The target is a putative bacterial alcohol dehydrogenase: MISTFFIPAVNIIGTGCIDEAMLAIRKYGFLKALIVTDAGLAKAGVASQVAGLLVEQGIDSVVYDGAKPNPTIANVENGLALLRERQCDFVISLGGGSPHDCAKGIALCASNGGHISDYEGVDRSAKPQLPLIAINTTAGTASEMTRFCIITDEARHVKMAIIDRNVTPLLSVNDPNMMIAMPKSLTAATGMDALTHAIEAYVSTAANPITDACALQAMALIANNLRDAFTNGANITARENMAYAQFLAGMAFNNVAADRKLTH

The starting binder is a nanobody, numbered sequentially along its chain: QGQLVESGGGLVQPGGSLRLSCADAGSNFDDYRTGWYRQAPGKERELVARITTPDIIQYADFVKGRFTISRDNAKSTLYLQMNSLKPEDTAMYYCAKQPLYGYGRLVYYWGQGTRVTVSA

Backbone model:
Amino acid sequence: MISTFFIPAVNIIGTGCIDEAMLAIRKYGFLKALIVTDAGLAKAGVASQVAGLLVEQGIDSVVYDGAKPNPTIANVENGLALLRERQCDFVISLGGGSPHDCAKGIALCASNGGHISDYEGVDRSAKPQLPLIAINTTAGTASEMTRFCIITDEARHVKMAIIDRNVTPLLSVNDPNMMIAMPKSLTAATGMDALTHAIEAYVSTAANPITDACALQAMALIANNLRDAFTNGANITARENMAYAQFLAGMAFNNVAADRKLTH
Amino acid sequence: QGQLVESGGGLVQPGGSLRLSCADAGSNFDDYRTGWYRQAPGKERELVARITTPDIIQYADFVKGRFTISRDNAKSTLYLQMNSLKPEDTAMYYCAKQPLYGYGRLVYYWGQGTRVTVSA
């Protein structure tokens, strides 16, 4: 059996690592970010905080808060139009799975052209997406590091699966400080999503020694830390361990998941 | 990686025009963001114009519509059309490329430069 393994080129994980991520972003020479986020994170000032950190690095930005839960083709098209109007040369996704998926769609179309539905399926893109930096605020889906992009096609009433190496973010950022504000219900739900991904990866017929090691360690970290993160959301050690756990579950799931299966 | 070679610099009167070229044999510019930078003596190198994709083209504020960047991917050549030149535009002009994607560090590749002098 031949196994292929996909992961972002750079992954920065740990408490306070957002500052290290900003230094890395500066080195790329980008001029203007489209920050793709949801209305909640924009209203809570999280997007403004990230924009401020970019200004400290001499980088301009525009906030697009139109990523809806189960993001739609319209959400992608509106973000892409704003990116072109404001001449952004890279994309930041800020949030959980919905902003990450919306941003993947925007970045892919920005470089490849066409309509997002042209890329439904497996490896349909011709070239890399516009650079995508994924700043994660949940410890669950690992969308900040996967090659999956799920976009709802409202006209057909389906969730399109885009499974493409060219939607994998350039840089994933998992700073537990960005995750402290998750309410208890979201902490539990996303932690259980990570556990489900690890279990699915472990029992997959496509499992291999690399994905098994990731899945087993993810399960151990979840078992030892999810209760503590739920009980006290300010427990930064538990939050950090959950960030590692969901990243490990993502490494396992991303590399064993059937190309035809939808994950939500 | 080819070698970036700029040409087209020279001496010009204020209000005049120059067209800079940058050739990079063996490179597919579609895989790079490409641009022009300039450096006057004693000053830091600054962006003039950059193409990231055919739809994403950025100009420095001081350009104010006077310059136009373009590229011909078939010829692996980047251009800068400079019109309405001012004495302030006097500098060494550099062509640069950076991969659109990277492996953690996206390295800039620079040409040797071509000199532009706008004498008042």
């Amino acid at each position: 059996m031949i196994s292929t393994f996909f992961i972002p080129a750079v992954n920065i994980i740990g408490t306070g690592c957002i500052d290290e991520a900003m230094l890395a972003i500066r080195k790329y020479g980008f001029l203007k970010a489209l920050i793709v986020t949801d209305a909640g994170l924009a209203k809570a000032g999280v997007a403004s905080q990230v924009a401020g950190l970019l200004v400290e690095q001499g980088i301009d930005s525009v906030v697009y808060d139109g990523a809806k839960p189960n993001p739609t083709i319209a959400n992608v098209e509106n973000g892409l139009a704003l990116l072109r109007e404001r001449q952004c040369d890279f994309v930041i996704s800020l949030g959980g799975g919905s902003p990450h998926d919306c941003a993947k769609g925007i970045a892919l179309c920005a470089s490849n052209g066409g309509h997002i539905s042209d890329y439904e399926g497996v490896d349909r893109s011709a070239k890399p997406q516009l650079p995508l930096i994924a700043i994660n605020t949940t410890a669950g889906t690992a969308s900040e590091m996967t090659r999956f992009c799920i976009i709802t096609d409202e006209a057909r009433h389906v969730k399109m699966a885009i499974i493409d190496r060219n939607v994998t973010p350039l840089l994933s950022v998992n700073d537990p400080n960005m995750m402290i504000a998750m309410p208890k219900s979201l902490t539990a739900a996303t932690g259980m999503d990570a556990l489900t991904h690890a279990i699915e990866a472990y029992v997959s017929t496509a499992a291999n020694p690399i994905t098994d090691a990731c899945a087993l360690q993810a399960m151990a970290l979840i078992a030892n830390n999810l209760r503590d993160a739920f009980t006290n959301g300010a427990n930064i050690t538990a939050r950090e361990n959950m960030a590692y756990a969901q990243f490990l579950a993502g490494m396992a799931f991303n590399n064993v998941a059937a190309d035809r299966k939808l994950t939500h | 990686q080819g070698q970036l070679v700029e040409s087209g610099g020279g001496l010009v009167q204020p209000g005049g025009s120059l067209r800079l070229s940058c050739a990079d044999a063996g490179s597919n510019f579609d895989d790079y963001r490409t641009g022009w930078y300039r450096q006057a003596p004693g000053k830091e190198r600054e962006l003039v114009a950059r193409i990231t994709t055919p739809d994403i083209i950025q100009y420095a504020d001081f350009v104010k519509g006077r310059f136009t960047i373009s590229r011909d991917n078939a010829k692996s050549t980047l251009y800068l059309q400079m019109n309405s030149l001012k004495p302030e535009d006097t500098a060494m002009y550099y062509c640069a490329k950076q991969p659109l994607y990277g492996y953690g560090r996206l390295v800039y590749y620079w040409g040797q430069g071509t000199r532009v002098t706008v004498s008042a």

Every structure and binding effect described here is computed, not measured.

Q: Binder Q58, in CDR2, lies against target L31 and D89 and hydrogen bonds to the backbone of Q87. Would a Q58M variant lose grip on the target?

A: Yes, its predicted grip loosens greatly, and it has no reliable bound position. Methionine is similar in length but lacks the amide, so the missing hydrogen bond is a likely cause. The starting design remains the template, the best design so far, on which each trial builds.

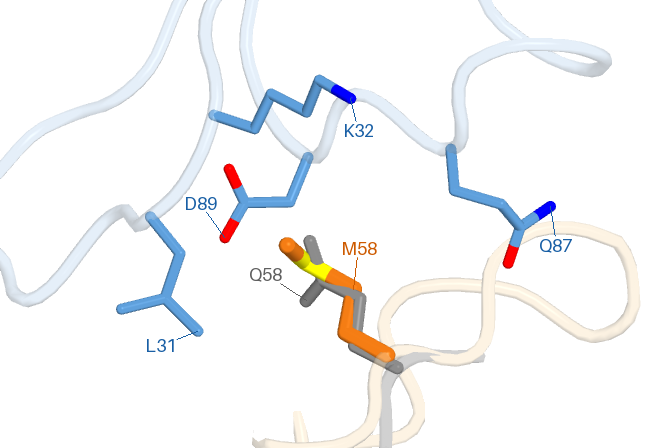
Q58M, with the old side chain in gray, the new one in orange and target L31, K32, Q87 and D89 in blue. Dashes in these pictures mark polar contacts in a single prediction; the discussion ignores those that don't recur across predictions.

Q: Binder T52, also in CDR2, rests against target D89. Is T52W expected to increase affinity?

A: No, a large decrease is expected, and the binder's placement becomes uncertain. There is probably too little room beside D89 for tryptophan's double ring.

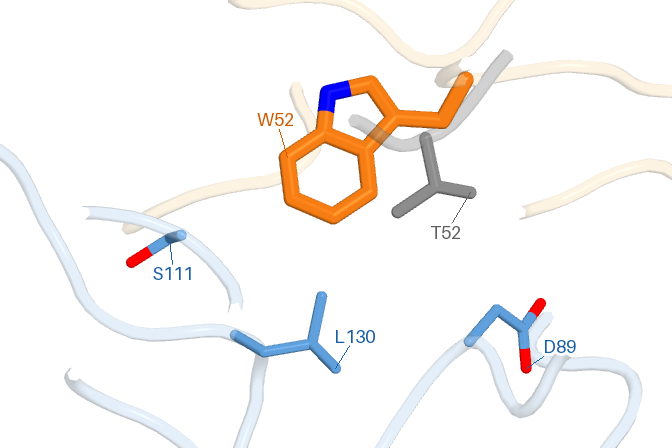
T52W beside target D89, S111 and L130.

Q: Its neighbor T53 only grazes target A110, S111 and L130. Is T53S an improvement or a regression over the template?

A: A large regression in predicted binding, with no convincing complex. Such light contacts do not explain it, though threonine's methyl group may help shape CDR2.

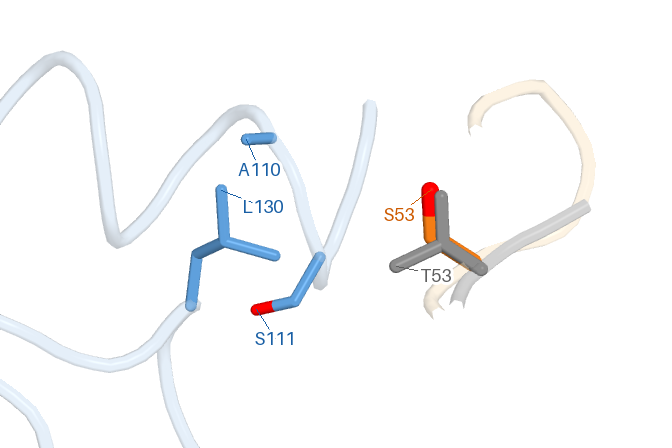
T53S near target A110, S111 and L130.

Q: Binder I56, in CDR2, sits against target L83 and D89, while Y103, in CDR3, makes no lasting contact. Any binding benefit from I56T/Y103I?

A: None. The pair is a severe predicted liability and leaves no dependable binding mode. A smaller, polar threonine may cover L83 poorly, but this trial cannot separate the two changes.

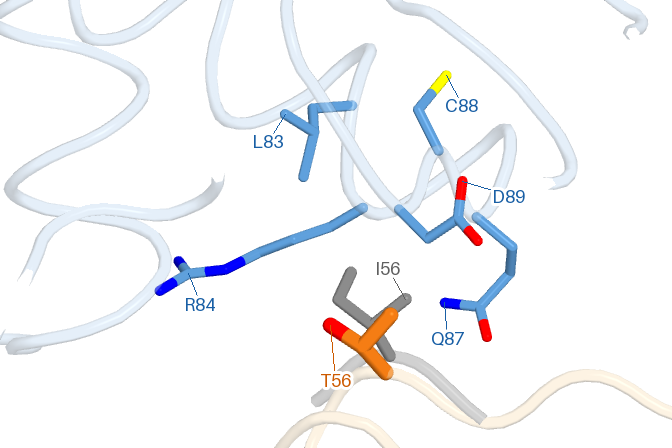
I56T, laid onto the template's pose, with target L83, R84, Q87, C88 and D89.

Q: Q58N shortens the binder glutamine that touches target L31, D89 and the Q87 backbone. True or false: this variant binds less tightly than the template.

A: False; it is predicted to bind more tightly, and it becomes the template. N58 keeps the L31 contact and the hydrogen bond to Q87, while both it and binder T52 stop touching D89. The shorter amide probably makes the same bond with a more comfortable fit.

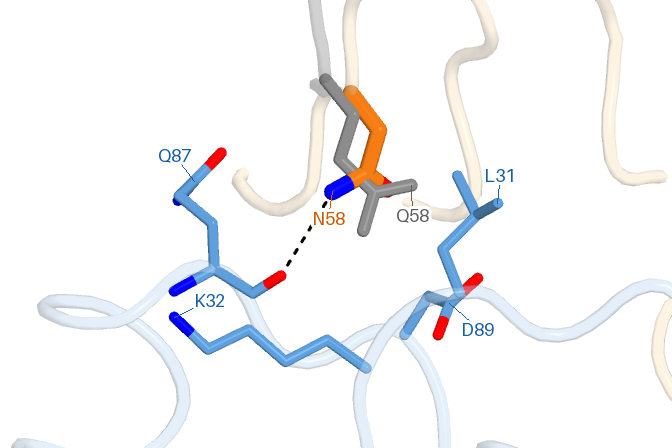
Q58N among target L31, K32, Q87 and D89.

Q: Binder I57, in CDR2, hydrogen bonds through its backbone to target Q87, and Y101, in CDR3, leans on target P128 and L170. Would I57L/Y101R lose grip?

A: Yes, the modelled grip loosens sharply, and no clear docking position emerges. Leucine could shift the CDR2 backbone, or arginine could replace the aromatic ring poorly; either or both may be responsible.

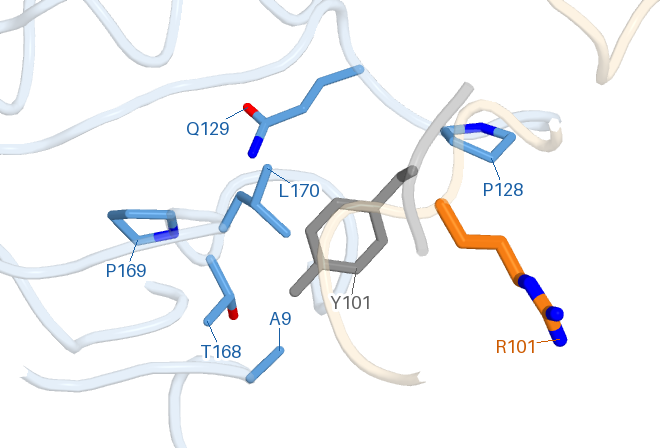
Y101R, overlaid on the template's pose, with target residues including P128, Q129 and L170.

Q: Binder L106, in CDR3, contacts target Y28. Is L106K expected to increase affinity?

A: No, affinity is expected to stay about the same. K106 only brushes target K27, while binder R33 gains a hydrogen bond to the Y28 backbone, perhaps offsetting the lost packing. The template keeps leucine.

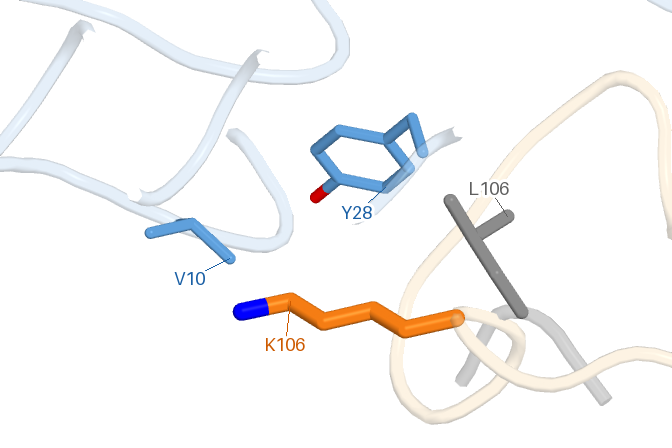
L106K with target V10 and Y28.

Q: Binder L100, in CDR3, just reaches target S111, P128 and Q129. Any binding benefit from L100I?

A: No predicted benefit, and no harm. I100 settles against target P131, binder Y101 meets Q129, and binder R33 bonds to the Y28 backbone. These added contacts do not explain the level result, and the change is not kept.

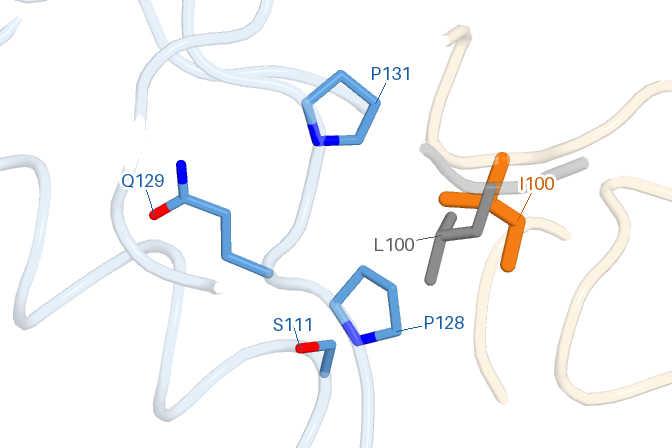
L100I near target S111, P128, Q129 and P131.

Q: L100F/Y101D replaces that same lightly engaged leucine, together with the tyrosine lying on target P128 and L170. True or false: the variant binds less tightly than the template.

A: False; computed binding is tighter, and both changes join Q58N in the template. F100 spreads across target S111, Q129, L130 and P131, while D101 hardly reaches P128. The broad ring plausibly covers this patch better than leucine or isoleucine, but neither change is tested alone, so the credit belongs to the pair.

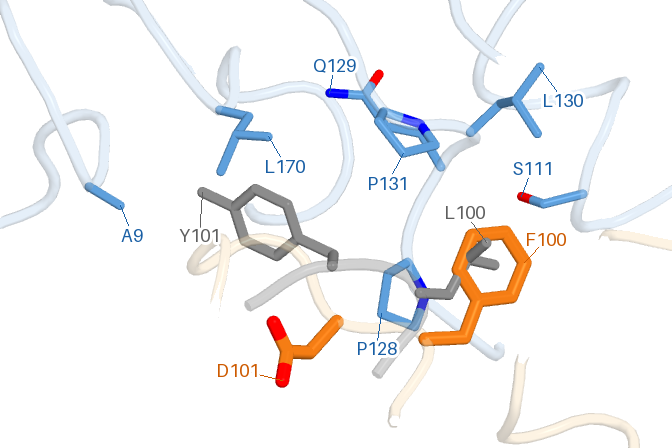
L100F/Y101D with target residues including S111, P128, Q129, L130, P131 and L170.

Q: Binder N58 touches target L31 and hydrogen bonds to the Q87 backbone. Would N58D loosen the grip?

A: Yes, drastically, according to the prediction, which finds no trustworthy arrangement. Aspartate has nearly the same shape, but it cannot donate a hydrogen bond to a backbone carbonyl and brings negative charge near target D89. A need for a neutral amide would explain why glutamine and asparagine serve here while methionine and aspartate do not.

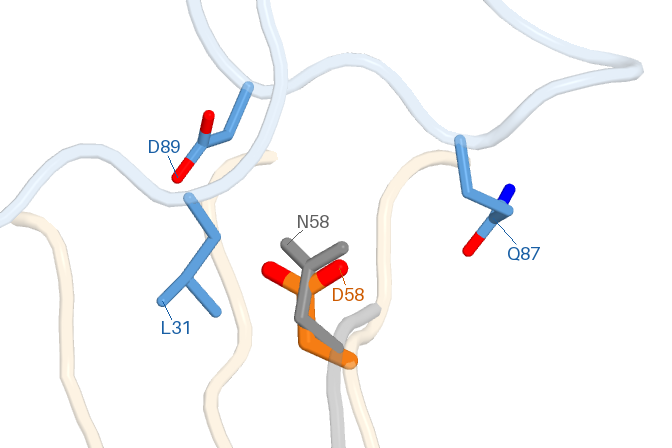
N58D beside target L31, Q87 and D89.

Q: Binder T53 still skims target A110, S111 and L130. Is T53I expected to raise affinity?

A: No, a steep fall is expected, with the bound position unresolved. Since the smaller serine also fares badly, this spot may need threonine's particular combination of size, branching and hydroxyl group.

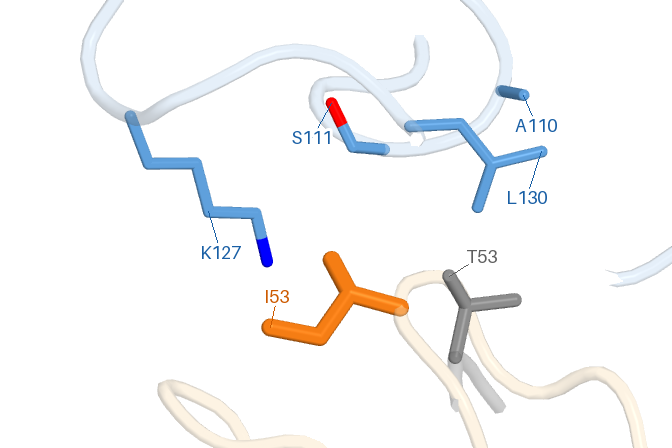
T53I, placed on the template's pose, with target A110, S111, K127 and L130.

Q: Binder D30, in CDR1, makes glancing contact with target K127. For binding, is D30T an improvement or a regression?

A: A predicted regression. T30 has no consistent contact with the target, and removing the negative charge probably sacrifices an attraction to the lysine, which can act even without close packing.

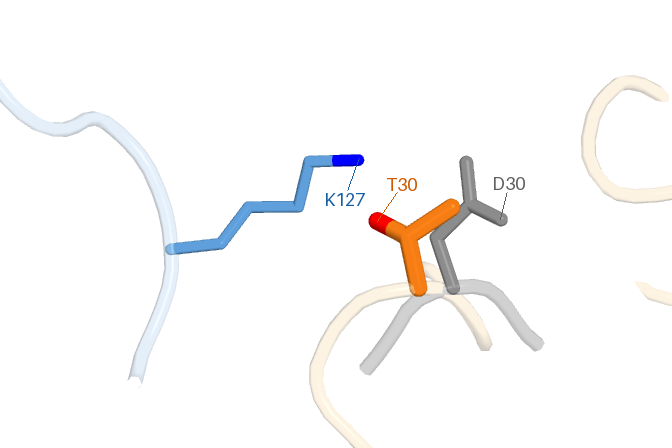
D30T near target K127.

Q: Binder R50, in CDR2, forms a salt bridge with target D89 and a hydrogen bond to the G29 backbone. Any binding benefit from R50G?

A: Yes, a predicted benefit, and R50G enters the template. G50 makes no lasting contact itself, but CDR1 engages further: binder D30 forms a salt bridge with target K127, D31 meets P128, and Y32 lies on F30. Removing the long arginine may let that loop settle closer, which shows why a residue's own contacts are an incomplete guide to its value.

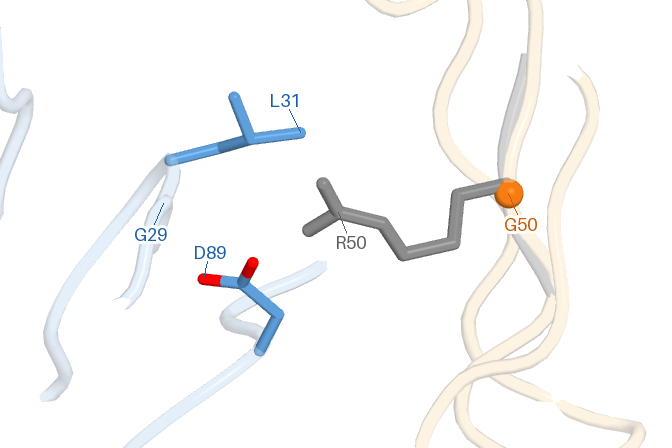
R50G with target G29, L31 and D89.

Q: Binder R33, in CDR1, now bonds to the target's G29 backbone and pairs with D89, while binder L106 nestles among Y28, F30, P131 and L170. True or false: R33K/L106F binds less tightly than the template.

A: True; predicted binding is far weaker, and the complex is poorly defined. Lysine may fail to bridge both of arginine's partners, or phenylalanine may crowd the hydrophobic patch. The two effects cannot be told apart here.

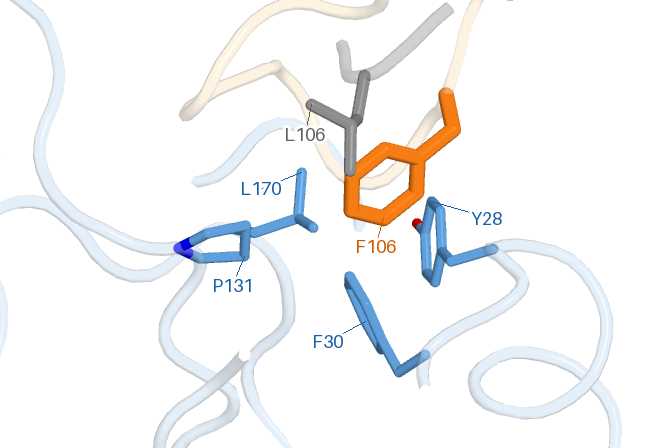
L106F, superimposed on the template's pose, with target Y28, F30, P131 and L170.

Q: Binder I56 fits against target L83, Q87, C88 and D89. Would I56V lose grip?

A: Yes, its computed grip is much looser, with no credible placement. Valine is just one carbon smaller, so isoleucine's full reach seems necessary to fill this space. That reading also fits the poor showing of I56T/Y103I.

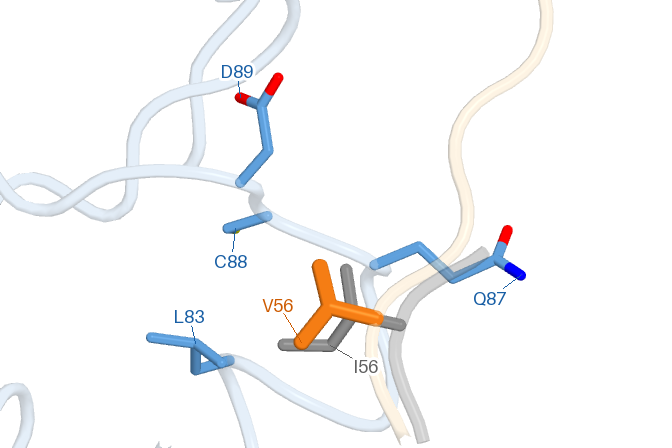
I56V among target L83, Q87, C88 and D89.

The best design overall carries R50G/Q58N/L100F/Y101D. It has a confidently modelled interface and is predicted to bind far better than the starting design.

Its sequence is: QGQLVESGGGLVQPGGSLRLSCADAGSNFDDYRTGWYRQAPGKERELVAGITTPDIINYADFVKGRFTISRDNAKSTLYLQMNSLKPEDTAMYYCAKQPFDGYGRLVYYWGQGTRVTVSA

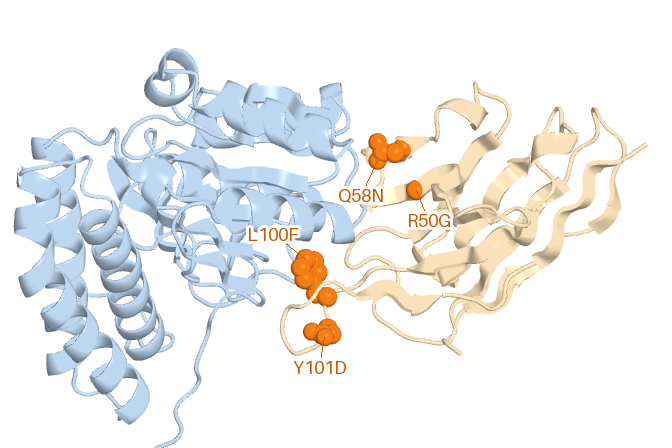
The whole final complex, with the target in pale blue, the binder in pale orange and the side chains that differ from the start as orange spheres.

The predictions favor a binder that fits CDR2 closely around target L83 to D89. That means isoleucine at 56, a neutral amide at 58, preferably asparagine, and threonines at 52 and 53. Binder D55 pairs with target R84, the backbones of 55 and 57 bond to Q87, and framework L47 rests on L31.

Glycine is favored over arginine at 50, alongside a well-engaged CDR1: an acidic residue at 30 for target K127, an aromatic ring at 32 for F30, L130 and P131, and arginine at 33 for G29 and D89. In CDR3, F100 and D101 are favored together, with the ring on target P128 and P131. Binder L106 covers the hydrophobic patch around Y28 and F30, although lysine is tolerated there in an earlier template, and binder Q98 and Y108 bond to the Y28 backbone.

The predictions argue against adding bulk at 52, resizing 53, shortening 56, giving up the amide at 58 or removing the charge at 30, and against the pairs I57L/Y101R and R33K/L106F. In CDR2 especially, even a conservative change can carry a large predicted cost.